# Reading a nanobody interface with an ArsR family regulator

The starting design is a nanobody modelled against an ArsR family transcriptional regulator from Epsilonproteobacteria, possibly one domain of it. CDR1 and CDR2 lie along the target's C-terminal end, while CDR3 and several framework residues cover its first helix and a neighbouring patch. All structures and outcomes here come from computation rather than experiment.

Target: MDINKKVLLLAIYKKEPQEALLDVITMLEGSHLFTRKEGKKLLKELKEEDLINAAGLTVKGMVLAKNIEEEFKL

Starting design: EVQLVESGGGLVQPGRSLTLSCAASGFTGSILAMGWYRQAPGKQRELVAAITKRGIYYADSVKGRFTISRDNAKNSIYLQMNSLRPEDTALYYCAALSDERGGLVLYWGQGTQVTVSS

Computed backbone of the complex, before any changes:
């Protein structure tokens, strides 16, 4: 999994409850992590991999995000 | 106050090497990742290299030529750039991903210019 996709999944995991998935994409696009086009592509990939759905993170998505968090901390 | 300070940019001939440095300070949260991005005139900012506790990532265009490394004691990262090409010409930005209250925050330095030209 590429680094931008890991960052997106982790940002979704750590978002505030009131924030939508698209708010996370908008924040990361505004922070120059990726373009809106790239962000939408990554979101589609996360949906295809059953890591997110309409309600947010799936159980599979939460487990993977937790593992990424443990991998990342410098 | 969070600061990322890049250094080491310059004008070099094709085939030569440069080392970029980035010093991070002022973080109150955990730094989850650091990395280098670059932006050439008229182009979008792109990933060059990133480092996490257990992973190192490179853009395909720099694999085998660039090496990211980290000083564990100082929250500093480096980018060794070998075999430089004119297409590597860009403003190089240090980035840090921080885990803060309210979510993740991505910080950027002001950038250091690398110009590869005859």
């Amino acid at each position: 999994m590429d680094i931008n996709k890991k960052v997106l999944l982790l940002a979704i995991y750590k978002k505030e409850p009131q924030e939508a998935l698209l708010d996370v994409i908008t924040m990361l696009e505004g922070s120059h992590l990726f373009t809106r086009k790239e962000g939408k592509k990554l979101l589609k990939e996360l949906k295809e991999e059953d890591l997110i759905n309409a309600a947010g993170l799936t159980v599979k998505g939460m487990v993977l995000a937790k593992n990424i968090e443990e991998e990342f901390k410098l | 106050e969070v600061q990322l300070v890049e250094s080491g940019g310059g004008l070099v001939q094709p085939g030569r090497s440069l080392t970029l440095s980035c010093a991070a300070s002022g973080f109150t949260g955990s730094i989850l990742a650091m990395g280098w991005y670059r932006q050439a005139p008229g182009k979008q900012r792109e990933l060059v290299a990133a480092i996490t506790k257990r992973g190192i990532y490179y853009a395909d265009s720099v694999k085998g030529r660039f090496t990211i490394s980290r000083d564990n004691a100082k929250n500093s990262i480096y980018l060794q750039m070998n075999s430089l090409r004119p297409e590597d010409t860009a403003l190089y930005y240090c980035a840090a991903l921080s885990d803060e209250r309210g979510g993740l925050v991505l910080y950027w330095g002001q950038g250091t210019q690398v110009t590869v030209s005859s």

Numbering is sequential along each chain and follows no antibody scheme. Every edit is in the nanobody, and each mutant is built on and compared with the baseline, the best design so far.

## 1. Positions 50 and 102

Ala50 in CDR2 grazes the target's Ile3, and Gly102 in CDR3 grazes its Glu16. What happens with glycine in place of Ala50 and lysine in place of Gly102?

Result: The mutant ranks lower. Both contacts remain marginal, so they do not explain the drop.

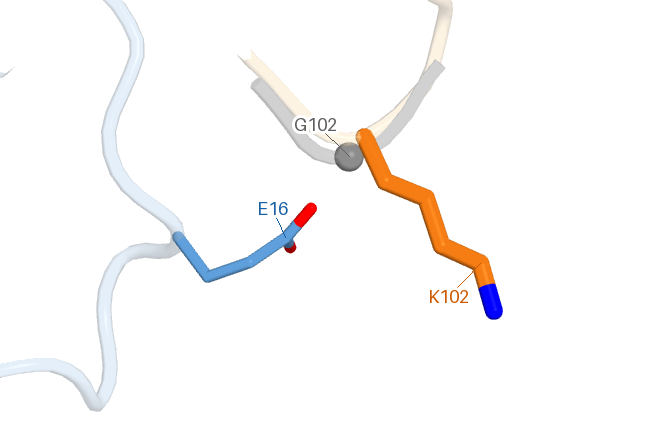
Lysine in place of Gly102, with the old residue in gray, the new in orange and target Glu16 in blue. Dashes in these pictures mark polar contacts in a single prediction; the text goes by what most predictions agree on, which may be fewer bonds.

## 2. Positions 102 and 106

Leu106 in CDR3 rests against the target's Ser31 and Leu33. How does valine in place of Leu106 fare, together with tyrosine in place of Gly102?

Result: The rank is about the same, and the baseline stays. Val106 touches only target Ser31, Tyr102 hardly reaches target Glu16, and the binder's Lys53 loses hydrogen bonds to the target's backbone.

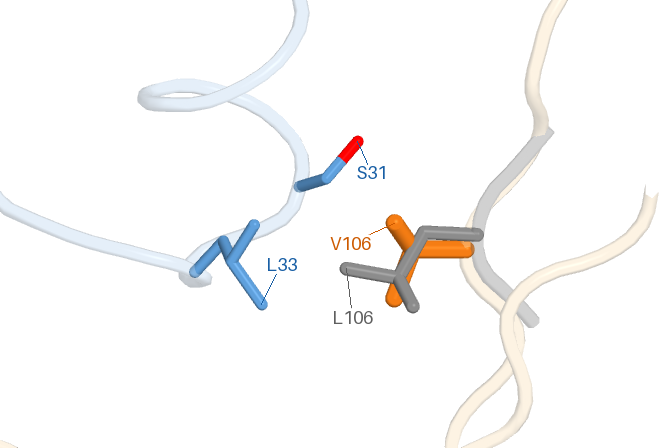
Valine in place of Leu106, beside target Ser31 and Leu33.

## 3. Position 106

What about alanine in place of Leu106, trimming most of the side chain that meets target Ser31 and Leu33?

Result: This mutant ranks higher and becomes the baseline. Ala106 keeps only the contact with target Leu33, and the binder's Tyr37, Leu47 and Leu97 also lose contacts. Those losses do not explain a gain, though leucine may be bulkier than this spot needs.

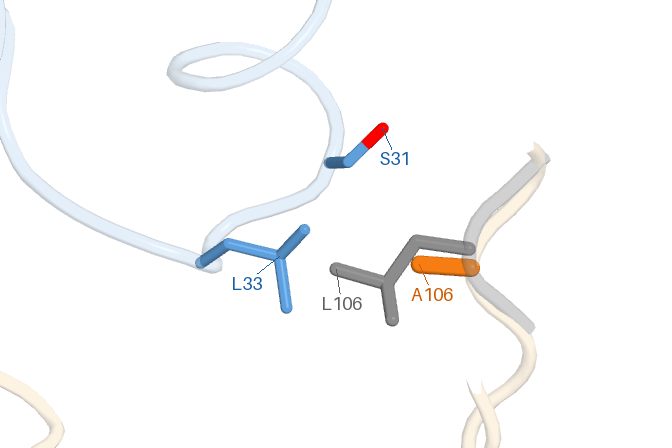
Alanine in place of Leu106, beside target Ser31 and Leu33.

## 4. Positions 57 and 102

Tyr57 in CDR2 lies against the target's Ile3 and hydrogen-bonds to its Lys6 and Glu71. What follows from glycine in place of Tyr57 and tyrosine in place of the peripheral Gly102?

Result: By the score, the mutant is far inferior, and it cannot be placed reliably on the target. Removing Tyr57's ring and hydroxyl is a plausible cause, although the edits are not separated here.

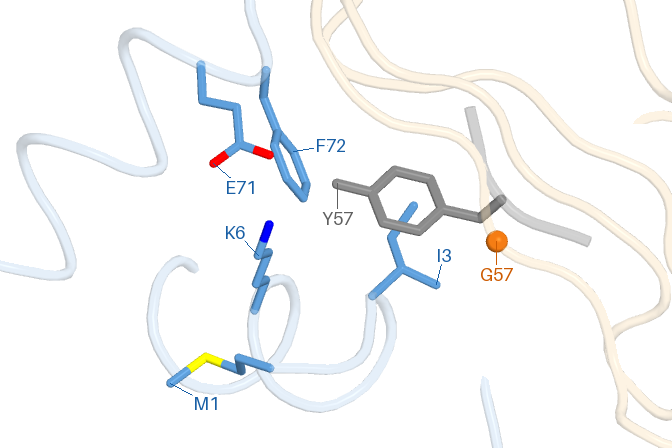
Glycine in place of Tyr57, with target Met1, Ile3, Lys6, Glu71 and Phe72.

## 5. Position 31

Ile31 in CDR1 holds the target's last residue, Leu74, through packing and a hydrogen bond between backbones. What does tyrosine in place of Ile31 do?

Result: It ranks lower. Tyr31 still touches Leu74, but the backbone bond disappears, as do those from the binder's Lys53 to target Glu71 and Phe72. The large ring probably nudges the two backbones out of alignment.

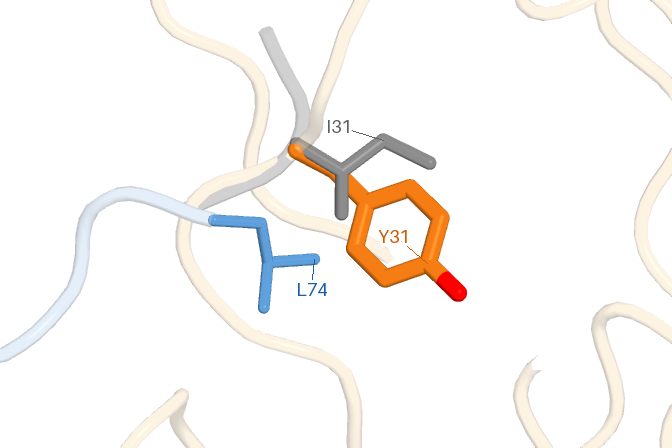
Tyrosine in place of Ile31, beside target Leu74.

## 6. Position 57

Tyr57 offers a ring to target Ile3 and hydrogen bonds to target Lys6 and Glu71. How does isoleucine in place of Tyr57 compare?

Result: The mutant ranks far lower. Ile57 still meets Ile3 but makes neither hydrogen bond, suggesting that hydrophobic contact alone is insufficient beside these charged residues.

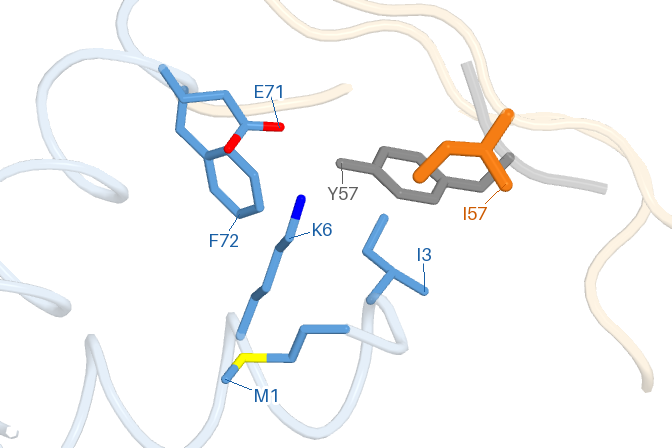
Isoleucine in place of Tyr57, with target Met1, Ile3, Lys6, Glu71 and Phe72.

## 7. Positions 31 and 57

Ile31 meets target Leu74, while Tyr57 spans target Ile3, Lys6 and Glu71. What comes of methionine in place of Ile31 and glutamate in place of Tyr57?

Result: The pair is inferior by the score. Met31 preserves the contacts with Leu74. Glu57 touches Ile3 and bonds to its backbone but lacks the bonds to Lys6 and Glu71, which may account for the decline.

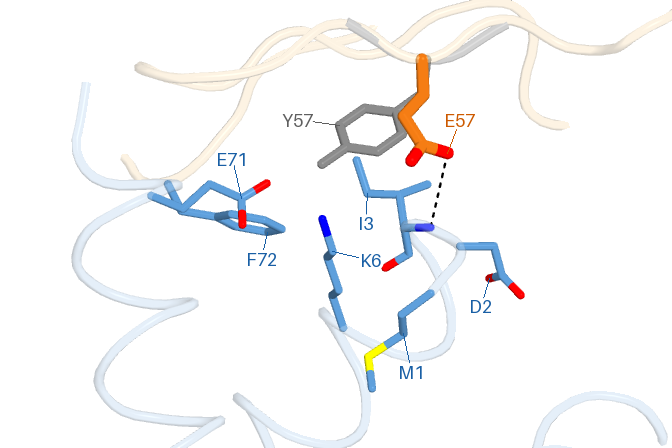
Glutamate in place of Tyr57, with target residues including Ile3, Lys6 and Glu71.

## 8. Positions 53 and 102

Lys53 in CDR2 pairs its backbone with target Glu71 and Phe72 and leans on target Lys73. What is the effect of arginine in place of Lys53 and arginine in place of Gly102, near target Glu16?

Result: The mutant is roughly level with the baseline, which stays. Arg53 adds hydrogen bonds to the target's backbone at Glu70 and Lys73, while Arg102 finds no lasting partner. The backbone pairing survives and may matter more than the extra bonds.

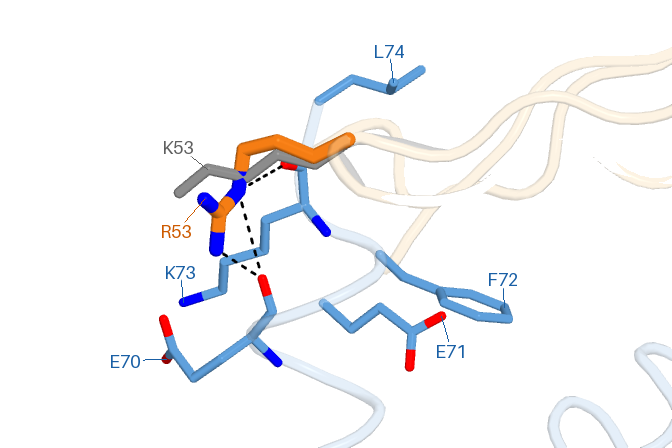
Arginine in place of Lys53, along target Glu70 to Leu74.

## 9. Position 102

Gly102 only brushes target Glu16. How does histidine in place of Gly102 rank?

Result: Little changes, and the edit is not kept. His102 hydrogen-bonds to Glu16, but at the rim of the interface, competition from water may cancel the benefit.

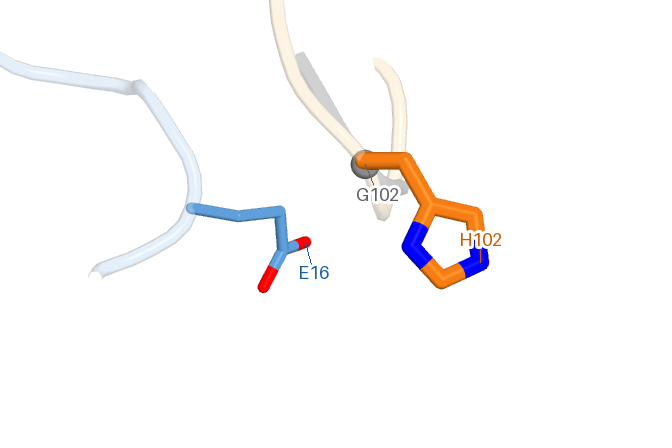
Histidine in place of Gly102, beside target Glu16.

## 10. Positions 57 and 102

Tyr57 contacts target Ile3, Lys6 and Glu71, and Gly102 sits near target Glu16. What if isoleucine in place of Tyr57 comes with serine in place of Gly102?

Result: This combination ranks far lower. Ile57 has no stable contact, and Ser102 merely skims target Met27. The outcome resembles that of Ile57 alone, pointing again to the missing tyrosine.

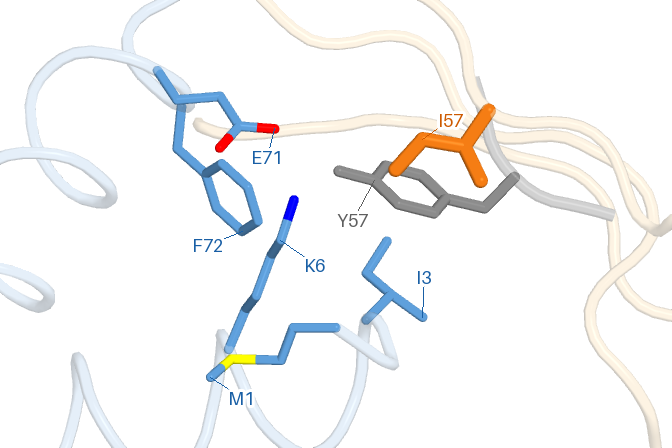
Isoleucine in place of Tyr57, with target residues including Ile3, Lys6 and Glu71.

## 11. Positions 32 and 54

Leu32 in CDR1 lies against target Phe72 and Lys73. Arg54 in CDR2 rests on target Glu71 and pairs with its backbone. Where do valine in place of Leu32 and tyrosine in place of Arg54 leave the design?

Result: It is far inferior by the score, with no dependable model of the complex. Either shortening the leucine or removing a positive charge beside the target's glutamates could be responsible.

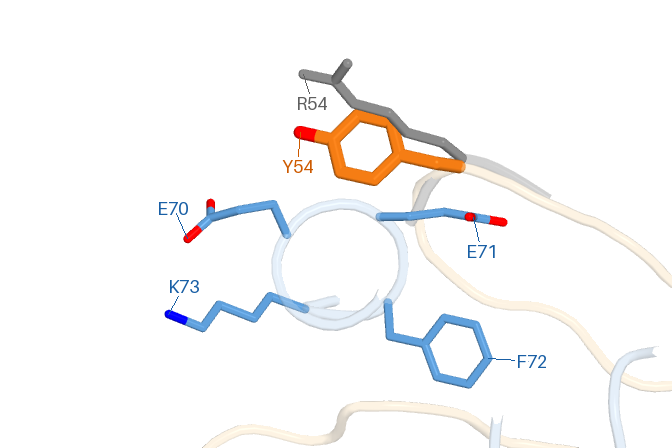
Tyrosine in place of Arg54, laid onto the baseline's pose beside target Glu70 to Lys73.

## 12. Position 106

Ala106 touches target Leu33. What does valine in place of Ala106 bring?

Result: The two rank about equally, so alanine stays. Val106 reaches target Ser31 as well, and the binder's Leu97 regains target Phe72. The site appears to accept either small hydrophobic side chain.

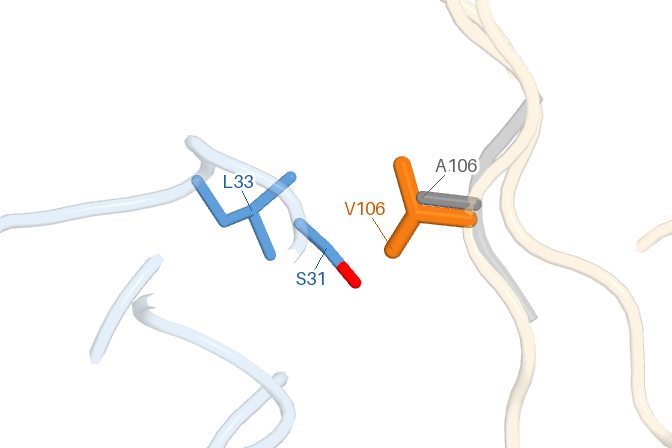
Valine in place of Ala106, beside target Ser31 and Leu33.

## 13. Position 31

Ile31 both touches target Leu74 and bonds to its backbone. What happens with valine in place of Ile31, one carbon smaller?

Result: Superior by the score, this mutant becomes the baseline, carrying Val31 and Ala106. The contacts with Leu74 are unchanged and offer no clear reason for the gain.

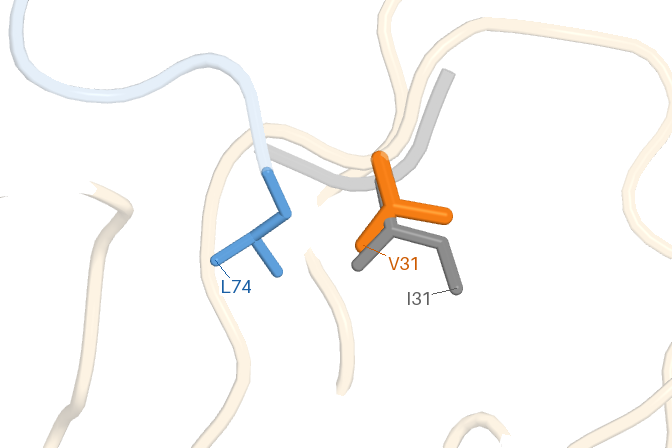
Valine in place of Ile31, beside target Leu74.

## 14. Position 51

Ile51 in CDR2 makes only glancing contact with target Leu74. How does methionine in place of Ile51 fare?

Result: It ranks lower. Met51 remains marginal, and the binder's Met34 gains packing against Leu74 while Val31 loses it. Lys53 also loses its backbone bond to target Phe72, so the edit may act indirectly by shifting the loops.

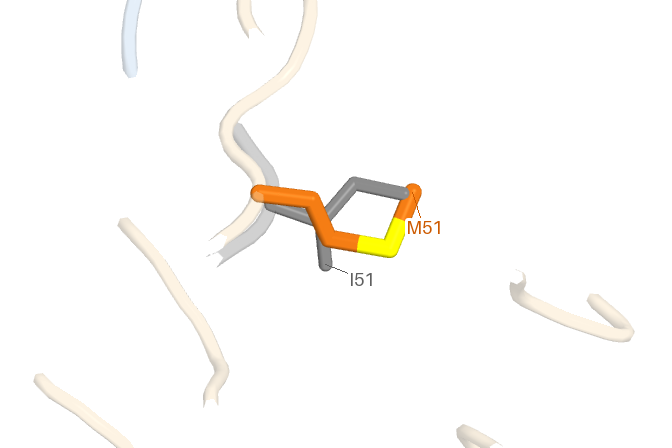
Methionine in place of Ile51, with no target residue close enough to draw.

## 15. Position 31

Val31 now supplies the packing and backbone bond to target Leu74. What about leucine in place of Val31?

Result: It is essentially a tie, and valine remains. Leu31 keeps both interactions, suggesting some latitude among aliphatic side chains.

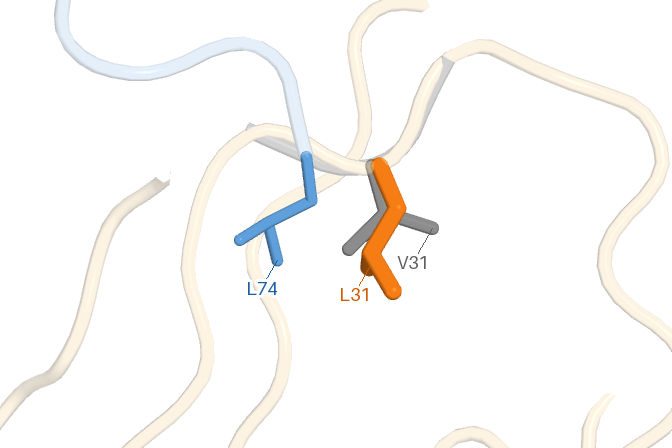
Leucine in place of Val31, beside target Leu74.

## 16. Positions 30 and 103

Ser30 in CDR1 has no consistent target partner, and Gly103 in CDR3 grazes target Lys14. What follows from threonine in place of Ser30 and arginine in place of Gly103?

Result: The mutant ranks higher, and both edits join the baseline. Thr30 rests against target Lys73, and Arg103 forms a salt bridge with target Glu19. The added packing, the charge pairing or both could explain the gain.

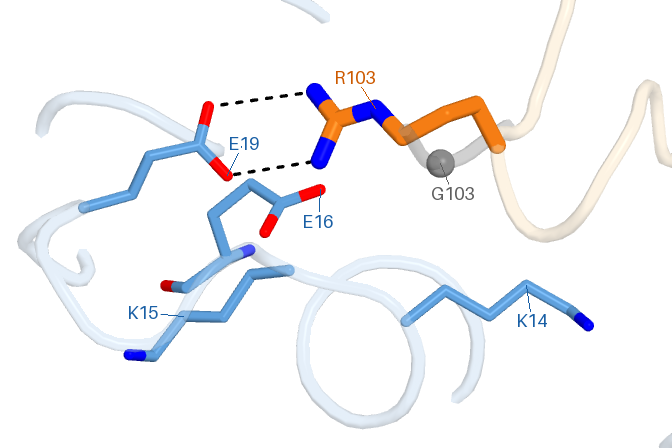
Arginine in place of Gly103, with target Lys14, Lys15, Glu16 and Glu19.

## 17. Positions 31 and 53

Val31 holds target Leu74, and Lys53 runs along target Glu70 to Lys73. How do isoleucine in place of Val31 and arginine in place of Lys53 compare?

Result: The rank hardly moves, and neither edit is kept. Ile31 retains the contacts with Leu74, while Arg53 adds packing there and a bond to the backbone of target Lys73. Once again, extra contacts bring no evident advantage.

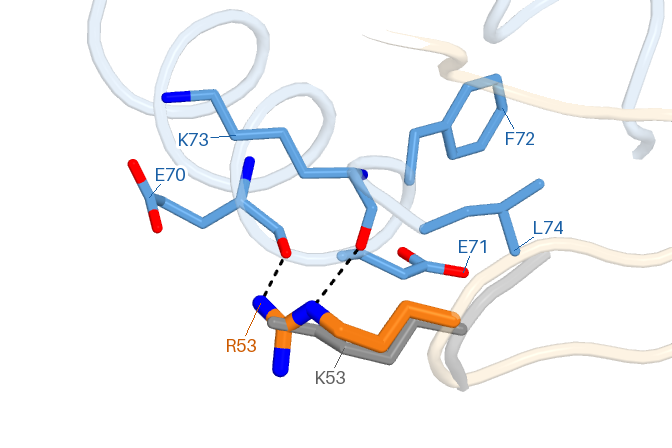
Arginine in place of Lys53, beside target Glu70 to Leu74.

## What this target wants from a binder

The best design in the series carries Thr30, Val31, Arg103 and Ala106. It ranks far higher than the start, and its interface is predicted with confidence.

Final design: EVQLVESGGGLVQPGRSLTLSCAASGFTGTVLAMGWYRQAPGKQRELVAAITKRGIYYADSVKGRFTISRDNAKNSIYLQMNSLRPEDTALYYCAALSDERGRLVAYWGQGTQVTVSS

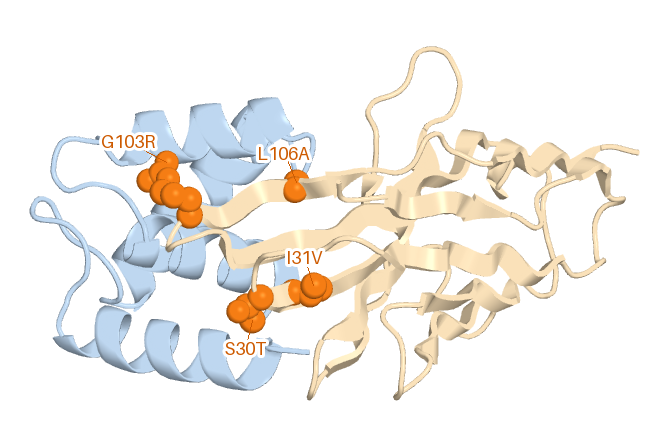
The final complex, with the target pale blue, the binder pale orange and side chains that differ from the start as orange spheres.

The predictions favor backbone pairing between binder positions 31, 53 and 54 and the target's Glu71 to Leu74. Position 31 suits an aliphatic residue such as valine or leucine, and position 53 accepts lysine or arginine. Tyr57 is the clearest side-chain preference, probably because it combines packing on target Ile3 with hydrogen bonding to target Lys6.

In CDR3, Leu104 covers target Leu10, Ala11 and Lys14, and Asp99 pairs with that lysine, though neither was varied. Alanine or valine suits position 106, beside target Leu33. Thr30 and Arg103 are favored as a pair, while position 102 shows no predicted benefit from a side chain.

The predictions argue against replacing Tyr57, putting tyrosine at 31 or methionine at 51, and combining Val32 with Tyr54 or Gly50 with Lys102.